# Reading a minibinder's interface with a DUF6455 protein

The surface our binder covers is mostly helical, with exposed hydrophobic side chains, several arginines and glutamates, and a positively charged loop. It belongs to a DUF6455 domain-containing protein from Rhodobacterales. The 94-residue minibinder meets it mainly with its second and third helices and the loop between them.

Target sequence: MTTSLFETTIGAFEERMALRRKMLNVTGVTLPKRRIPKDVEDKIRDTIINCYECKSGETCASWLATAEDGVPPPAFCPNRDTILRLKADGYTQEPGA

Starting binder: SKEEKESIKEIKKILKEAEKKIKKIKKEAEGLSPKKVEEKIEEIKKVIKETIKEILKAVVPMHYHDKEEPSEALEKNVYKWLVTFAMIVKRKLN

Predicted starting complex, target first:
Amino acid sequence: MTTSLFETTIGAFEERMALRRKMLNVTGVTLPKRRIPKDVEDKIRDTIINCYECKSGETCASWLATAEDGVPPPAFCPNRDTILRLKADGYTQEPGA
Amino acid sequence: SKEEKESIKEIKKILKEAEKKIKKIKKEAEGLSPKKVEEKIEEIKKVIKETIKEILKAVVPMHYHDKEEPSEALEKNVYKWLVTFAMIVKRKLN
């Protein structure tokens, strides 16, 4: 009984984290492989919480399936404002350019 | 670090409270009809979901180094706590 509940819940968490990672990647958010400020860490925690609680998972998956790299975050995404703020603060995929 | 030790202490409290709630619900389910047992299963699901949310608020990136992406470090730490939670509940609710 309880083992099945945990497997389902952990799987749901992992599924939402995969969507979160794809959304950040497609919309152009990249985090450095170094220590980040606490306020940026808090923003990342918020993106994890928001995706875990998000009720638009099917919409998100469908949108991501056809989204082109560099598009702005969609209106349905609870992380839209956070993504835009992270990009404005320089957390972008331009380290090689 | 002090922040990491405080996070661990807080999460352990969160897990103990969740365990107590789940034990109580499991006891309430003894001898109930299948429909009533289904209601208790939904209550347990809610406790698990709320506990995950509490863990998310308390977690910090543990053992995080300059060569590890911070989002990945945070997700890994959350995942480890979820596995720990599952083991605690499995052991106490079999």

Every structure and verdict here reflects how a prediction model sees the interface, and none comes from an experiment. Each design makes one or more swaps in the parent, the best binder so far, and is compared with it.

## 1. Positions 56, 59 and 71

Binder Leu56 rests against target Phe13, Ile49 and Tyr52. Like Val59, it makes a backbone hydrogen bond to target Arg45, while Ser71 hydrogen-bonds to target Arg20. What happens with tyrosine in place of Leu56, tryptophan in place of Val59 and glutamine in place of Ser71?

Prediction: The design is far inferior by the score. It has no reliably placed complex, so its contacts cannot be read. All three side chains grow, which suggests crowding, but no single swap can be blamed.

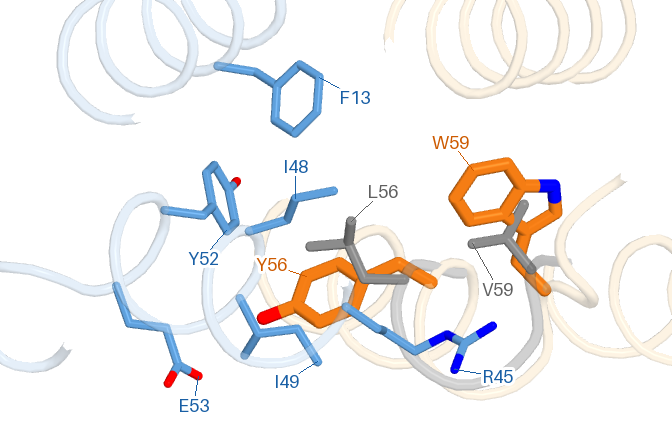
Tyrosine in place of Leu56 and tryptophan in place of Val59, laid onto the parent's pose near target Phe13, Arg45 and Tyr52, with old side chains gray, new ones orange and target residues blue. Here and below, any dashes link polar atoms that lie close in one sampled model; the description keeps to bonds found in a majority of the models.

## 2. Position 56

What about isoleucine in place of Leu56 alone, beside the same target Phe13, Ile49 and Tyr52?

Prediction: This swap is predicted to be helpful, and the design becomes the parent. Ile56 trades target Phe13 for Ile48 and keeps leucine's other partners. Binder Lys53 and Lys57 now reach target Tyr52 and Ile49 respectively, and Ser71 adds a backbone hydrogen bond to target Arg20. Branching nearer the backbone may fit this hydrophobic patch more snugly.

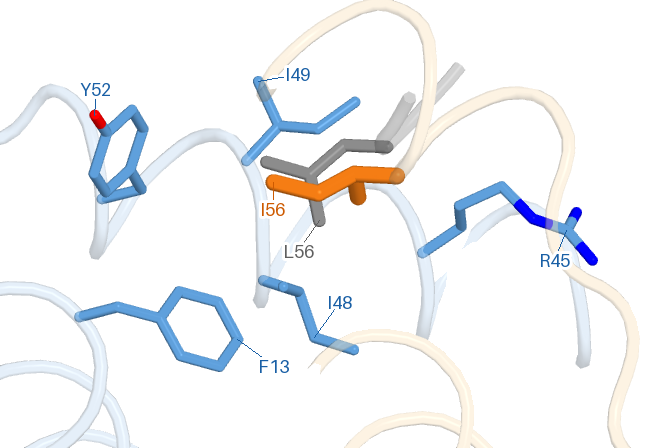
Isoleucine in place of Leu56, with target Phe13, Arg45, Ile48, Ile49 and Tyr52.

## 3. Positions 48, 68 and 74

Binder Ile48 lies against target Leu5, Phe6 and Thr9, Glu68 grazes target Lys33, and Leu74 covers target Ile44, Arg45 and Ile48. How does the binder fare with lysine in place of Ile48, alanine in place of Glu68 and proline in place of Leu74?

Prediction: Together they are predicted to be very harmful. Lys48 only skims target Leu5 and Thr9, Ala68 has no steady partner, and Pro74 retains just target Ile44. Contacts with target Arg35 and Ile36 and a hydrogen bond to Arg20 also go. A charge amid hydrophobic packing and a proline in a helix are both plausible causes.

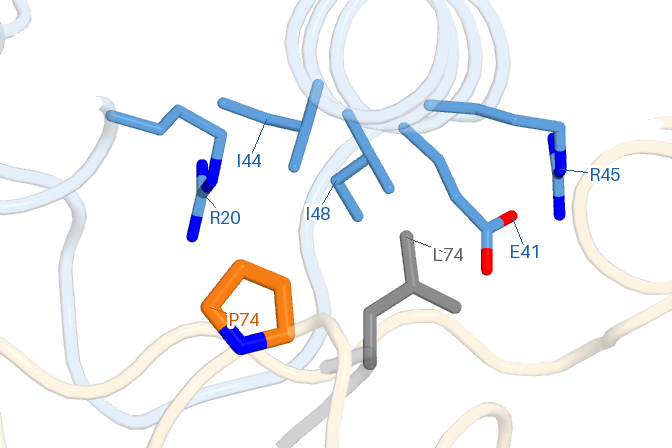
Proline in place of Leu74, near target Ile44, Arg45 and Ile48.

## 4. Position 71

Binder Ser71 hydrogen-bonds to target Arg20 and touches target Ile44. What does glutamate in place of Ser71 do?

Prediction: The score is about level, so the parent stays. Glu71 forms a salt bridge with target Arg20 and meets target Leu31 and Ile44. Elsewhere contacts shift both ways, with gains at target Lys33 and losses at target Arg35 and Tyr52. One polar link seems to substitute for another.

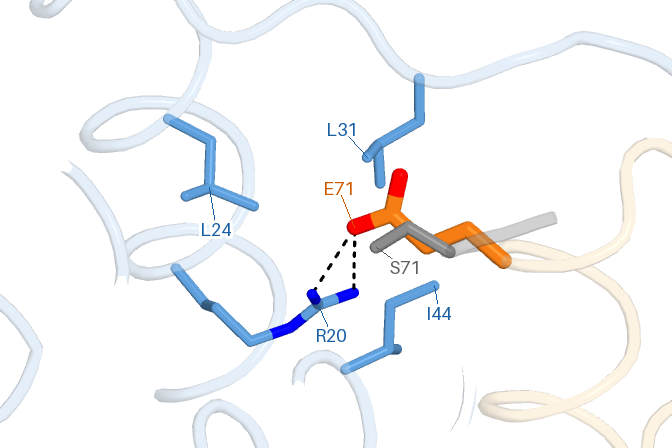
Glutamate in place of Ser71, among target Arg20, Leu24, Leu31 and Ile44.

## 5. Position 71

And with asparagine in place of Ser71, offering a neutral amide to target Arg20 and Ile44?

Prediction: It is predicted to be harmless, though no advance. Asn71 still hydrogen-bonds to target Arg20, which may be why it can afford to let go of target Ile44.

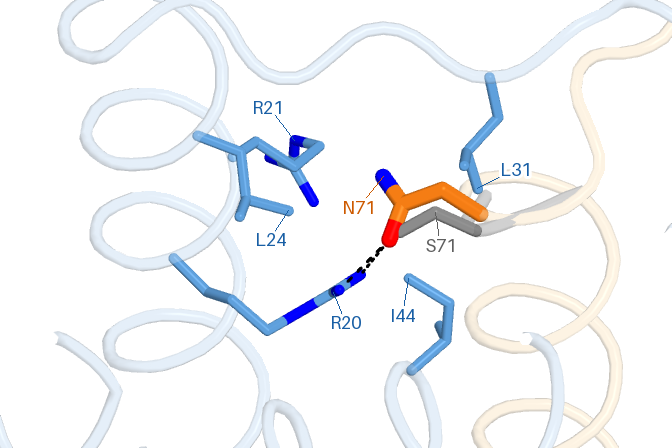
Asparagine in place of Ser71, near target Arg20, Arg21 and Ile44.

## 6. Position 71

Now consider valine in place of Ser71. How does a branched hydrocarbon compare with a hydroxyl beside target Arg20 and Ile44?

Prediction: By the score, valine is inferior. It nestles against target Leu31 and Ile44, but the hydrogen bonds to target Arg20 vanish, and binder Glu75 leaves target Met17. Serine, glutamate and asparagine each give that arginine a polar partner, so losing one is the likely cost.

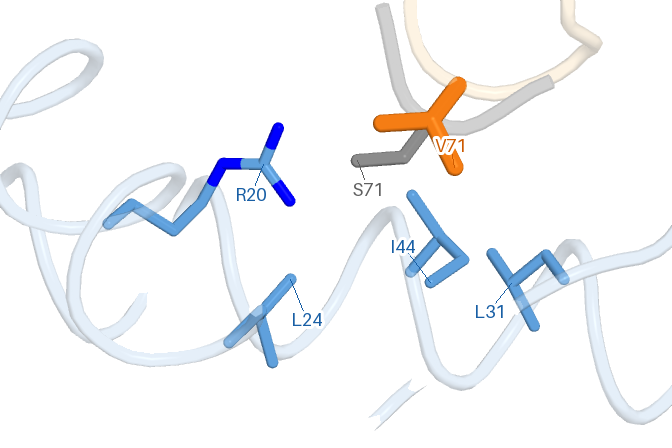
Valine in place of Ser71, with target Arg20, Leu24, Leu31 and Ile44.

## 7. Position 85

Binder Phe85 sits against target Phe6, ring beside ring. What follows from leucine in place of Phe85?

Prediction: The swap is predicted to be harmless, and the parent is kept. Leu85 still meets target Phe6, although binder Tyr79 slips off target Ile10. Hydrophobic bulk appears sufficient here without an aromatic ring.

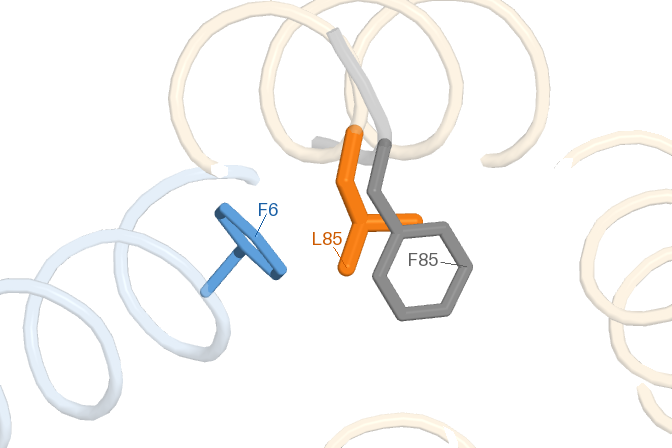
Leucine in place of Phe85, beside target Phe6.

## 8. Position 72

Glu72, on the binder's third helix, has no lasting contact with the target. Does glutamine in place of Glu72 matter?

Prediction: The two designs score about alike, and Glu72 stays. Gln72 reaches target Arg21, and binder Tyr64 gains a hydrogen bond to the backbone of target Arg34. Added contacts need not mean a better design.

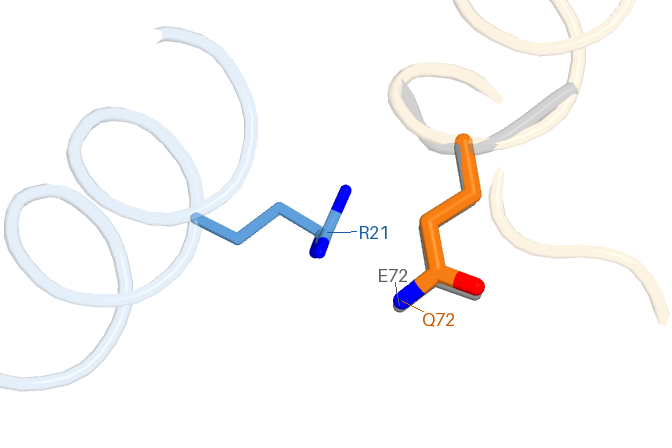
Glutamine in place of Glu72, beside target Arg21.

## 9. Position 90

Near the end of that helix, Lys90 also lacks a steady target partner. What would you expect from tyrosine in place of Lys90?

Prediction: It is predicted to be harmless and is not carried forward. The ring merely brushes target Thr3, probably burying too little surface to count.

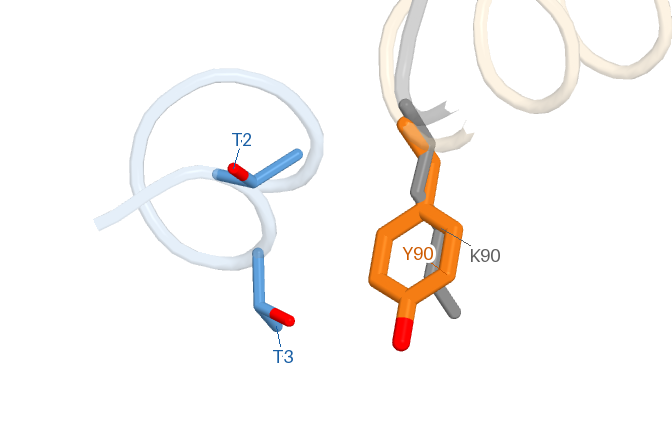
Tyrosine in place of Lys90, near target Thr2 and Thr3.

## 10. Position 59

In the binder's loop, Val59 makes a backbone hydrogen bond to target Arg45. What comes of alanine in place of Val59?

Prediction: This design is superior by the score and becomes the parent. Ala59 makes the same bond, so the contacts do not explain the gain. Perhaps a smaller side chain lets the loop settle more easily.

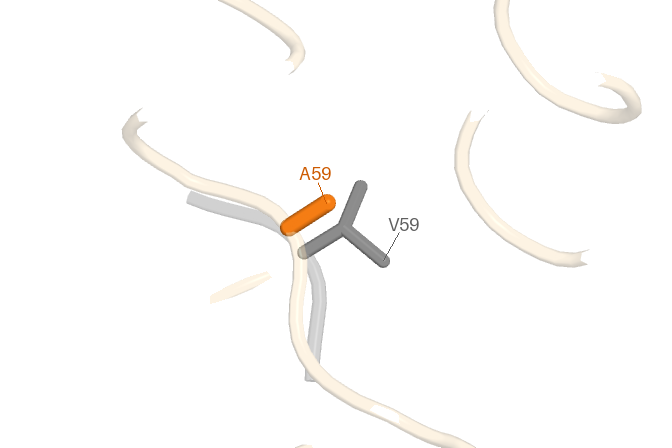
Alanine in place of Val59, with no target residue close enough to draw.

## 11. Positions 49, 82 and 89

Binder Lys49 grazes target Tyr52, Leu82 leans on target Ile10 and Phe13, and Val89 just reaches target Thr2. How do you judge phenylalanine in place of Lys49, valine in place of Leu82 and leucine in place of Val89?

Prediction: The set is predicted to be helpful, and all three swaps enter the parent. Phe49 lies against target Tyr52 and Glu53, Leu89 meets target Phe6, and binder Glu3 gains a salt bridge with target Lys38. Val82 only skims target Phe6 and Ile10. New packing may outweigh what is lost at 82, but the contributions cannot be separated.

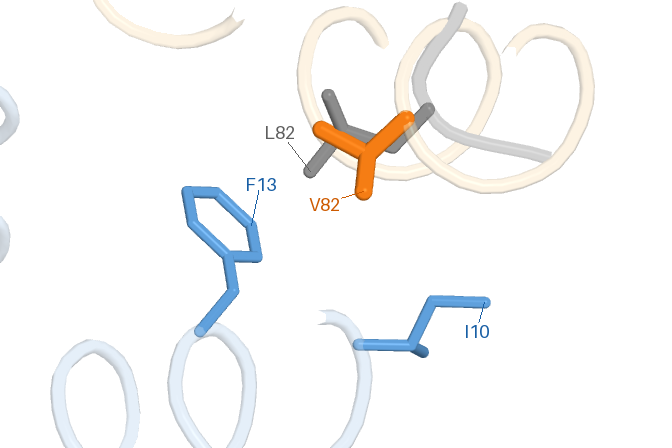
Valine in place of Leu82, with target Ile10 and Phe13.

## 12. Position 69

Binder Glu69 rests on Leu31 in the target's loop. What changes with serine in place of Glu69?

Prediction: The score hardly moves, and Glu69 is retained. The shorter serine lightly touches target Leu31, Pro32 and Lys33, suggesting that close packing from this position is dispensable.

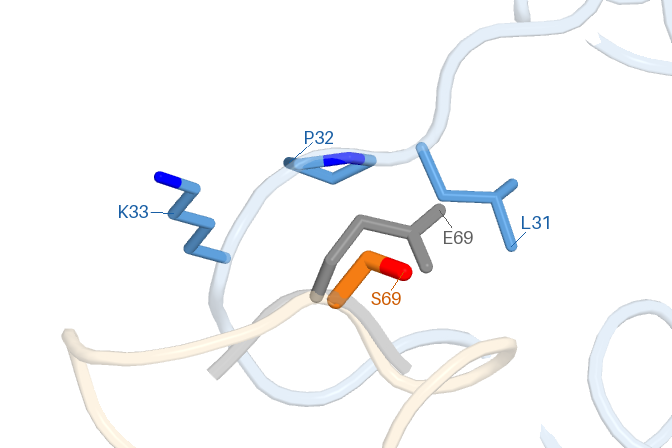
Serine in place of Glu69, near target Leu31, Pro32 and Lys33.

## 13. Position 68

Binder Glu68 has glancing contact with target Lys33 and Arg34. What happens when isoleucine in place of Glu68 removes its charge?

Prediction: Isoleucine is predicted to be harmless, leaving the parent as it is. It just grazes target Lys33. The glutamate probably contributes little, despite its positively charged neighbours.

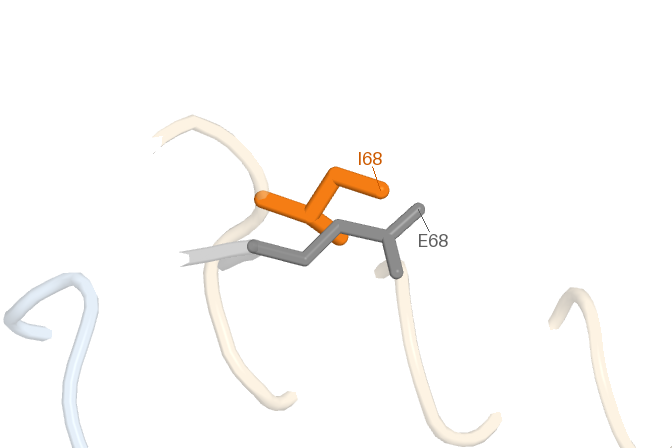
Isoleucine in place of Glu68, with no target residue near enough to show.

## 14. Position 66

Asp66, in the binder's loop, holds no steady target contact. Glycine gives a backbone more freedom, so what does glycine in place of Asp66 bring?

Prediction: The design roughly ties with the parent, which stays. Gly66 brushes target Lys33, and the distant binder Phe85 loses contact with target Phe6. This loop position seems tolerant.

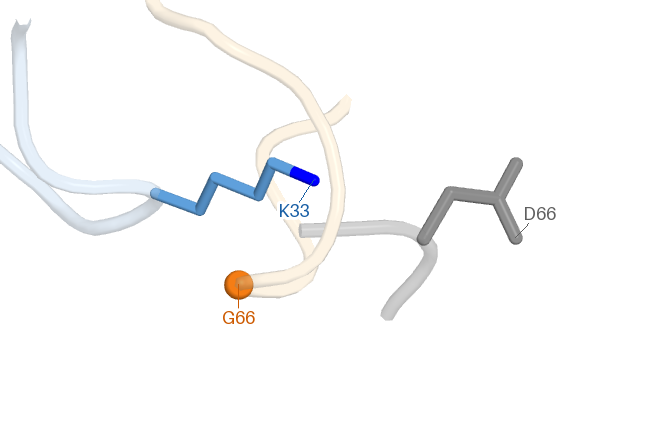
Glycine in place of Asp66 near target Lys33, with the parent laid onto the new pose.

## 15. Position 63

Binder His63 sits at the fringe of target Arg35. How does aspartate in place of His63 fare near that positive charge?

Prediction: The swap is predicted to be neutral and is set aside. Asp63 finds no steady partner, while binder Ile48 and Lys90 lose target Phe6 and Thr3 respectively. A salt bridge needs suitable reach and direction, which this aspartate may lack.

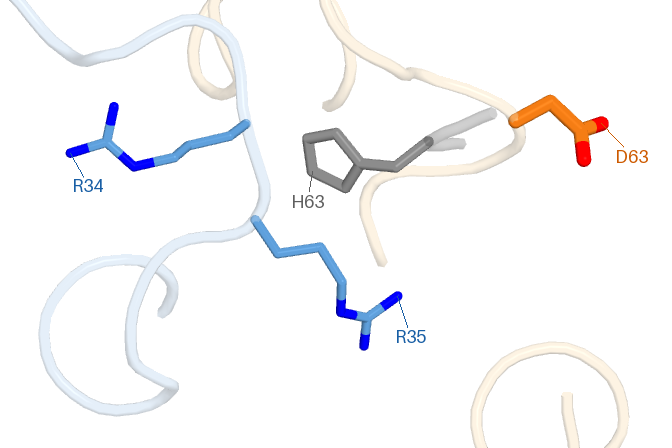
Aspartate in place of His63, near target Arg34 and Arg35.

## 16. Position 56

Binder Ile56 contacts target Ile48, Ile49 and Tyr52 and has a backbone hydrogen bond to target Arg45. What about lysine in place of Ile56?

Prediction: Lysine is predicted to be very harmful. It lies along target Arg45 and forms a salt bridge with target Asp46, leaving the hydrophobic patch and losing the backbone bond. Binder Glu3 also loses its bridge to target Lys38. The new charge pair apparently cannot repay the lost packing.

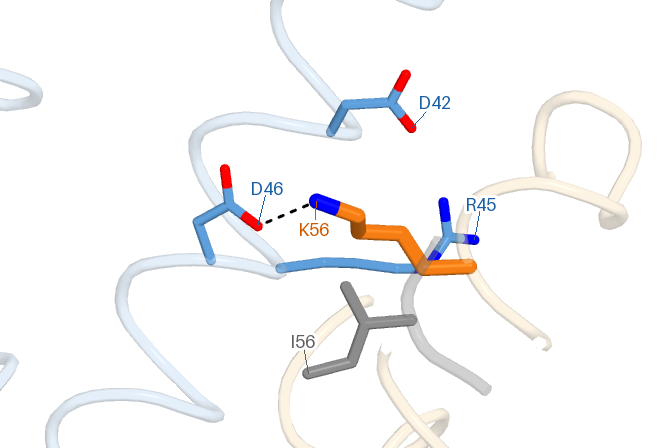
Lysine in place of Ile56 near target Asp42, Arg45 and Asp46, with the parent laid onto the new pose.

## 17. Position 89

Binder Leu89 presses against target Phe6. Does moving the branch point, with isoleucine in place of Leu89, make a difference?

Prediction: Neither design is clearly superior by the score, so leucine stays. Ile89 meets target Thr2 instead, seemingly an even exchange.

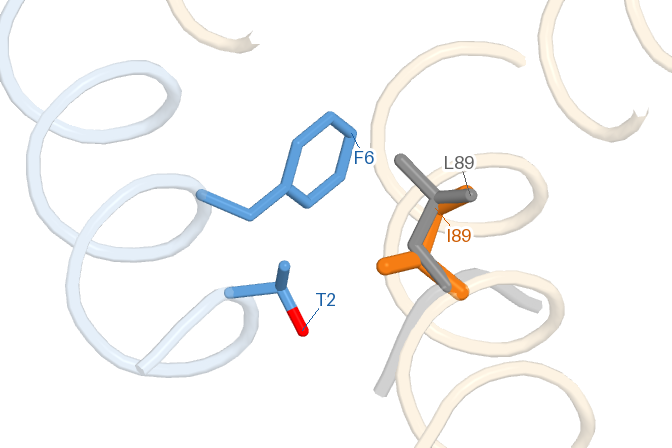
Isoleucine in place of Leu89, with target Thr2 and Phe6.

## 18. Positions 49, 68 and 69

Binder Phe49 covers target Tyr52 and Glu53, Glu68 skims target Lys33 and Arg34, and Glu69 touches target Leu31. What results from isoleucine in place of Phe49, aspartate in place of Glu68 and glutamine in place of Glu69?

Prediction: The combination is inferior by the score. Ile49 scarcely reaches target Tyr52, Asp68 has no steady partner, and Gln69 shifts to target Lys33. Binder Pro70 leaves target Leu31, and Ser71 loses its hydrogen bonds to target Arg20. Thinner packing at 49 or a displaced loop could each be responsible.

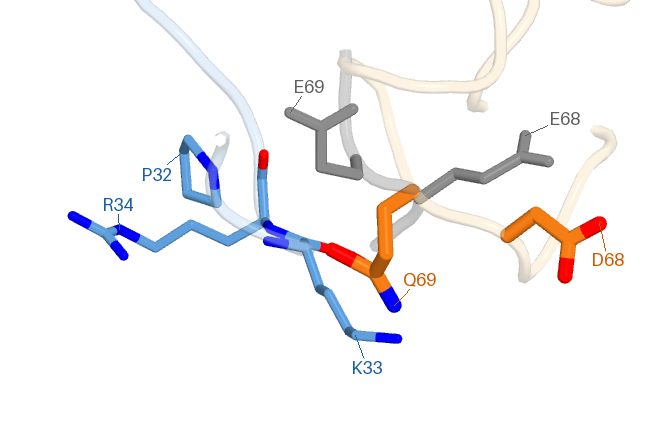
Glutamine in place of Glu69 and aspartate in place of Glu68 near target Pro32, Lys33 and Arg34, with the parent laid onto the new pose.

## 19. Position 68

What does methionine in place of Glu68 do, where the glutamate lightly touches target Lys33 and Arg34?

Prediction: It is predicted to be harmless, and the parent stands. Met68 only brushes target Lys33, and binder Tyr79 loses its hydrogen bond to target Glu14. As with isoleucine, the side chain seems too peripheral to matter much.

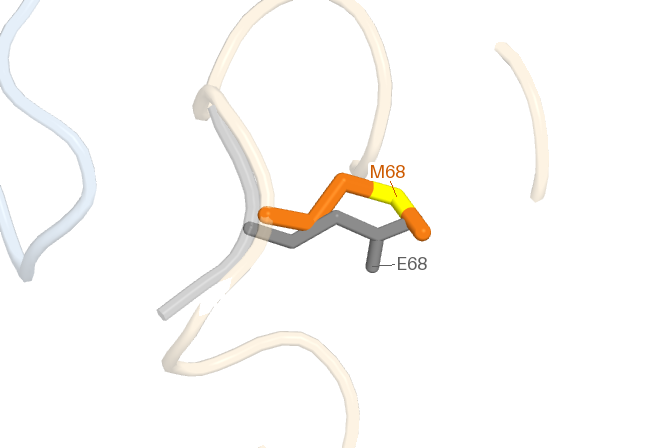
Methionine in place of Glu68, with no target residue within drawing range.

## What does this target want from a binder?

The best overall is design 11, far superior to the start by the score and with a confidently predicted interface. It carries phenylalanine in place of Lys49, isoleucine in place of Leu56, alanine in place of Val59, valine in place of Leu82 and leucine in place of Val89.

Final binder: SKEEKESIKEIKKILKEAEKKIKKIKKEAEGLSPKKVEEKIEEIKKVIFETIKEIIKAAVPMHYHDKEEPSEALEKNVYKWVVTFAMILKRKLN

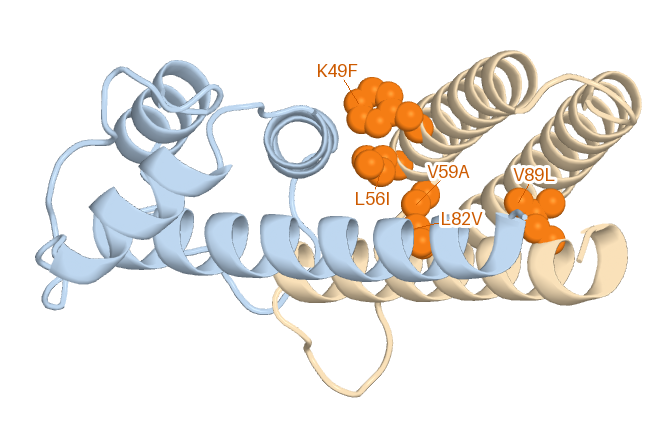
The whole final complex, with the target pale blue, the binder pale orange and side chains that differ from the start as orange spheres.

The predictions favor hydrophobic cover for the target helix bearing Ile44, Ile48, Ile49 and Tyr52. Isoleucine is the best residue tried at binder position 56. Binder Leu74 and Phe49 extend that cover, though their evidence comes only from combined swaps. Around target Phe6, binder Ile48, Phe85, Ala86 and Leu89 form another nonpolar cluster, which accepts leucine at 85 or isoleucine at 89.

They also favor polar partners for the target's arginines. Binder position 71 can serve target Arg20 with serine, asparagine or glutamate, while binder Glu75 bridges to target Arg20 and Arg21. At binder position 59, which bonds to target Arg45 through the backbone, small alanine is preferred to valine.

Single swaps at binder positions 63, 66, 68, 69, 72 and 90 change little. The predictions argue against lysine at 56 and valine at 71. Less directly, since these come in combination, they warn against a charge at 48, proline at 74 and large aromatic rings at 56 and 59.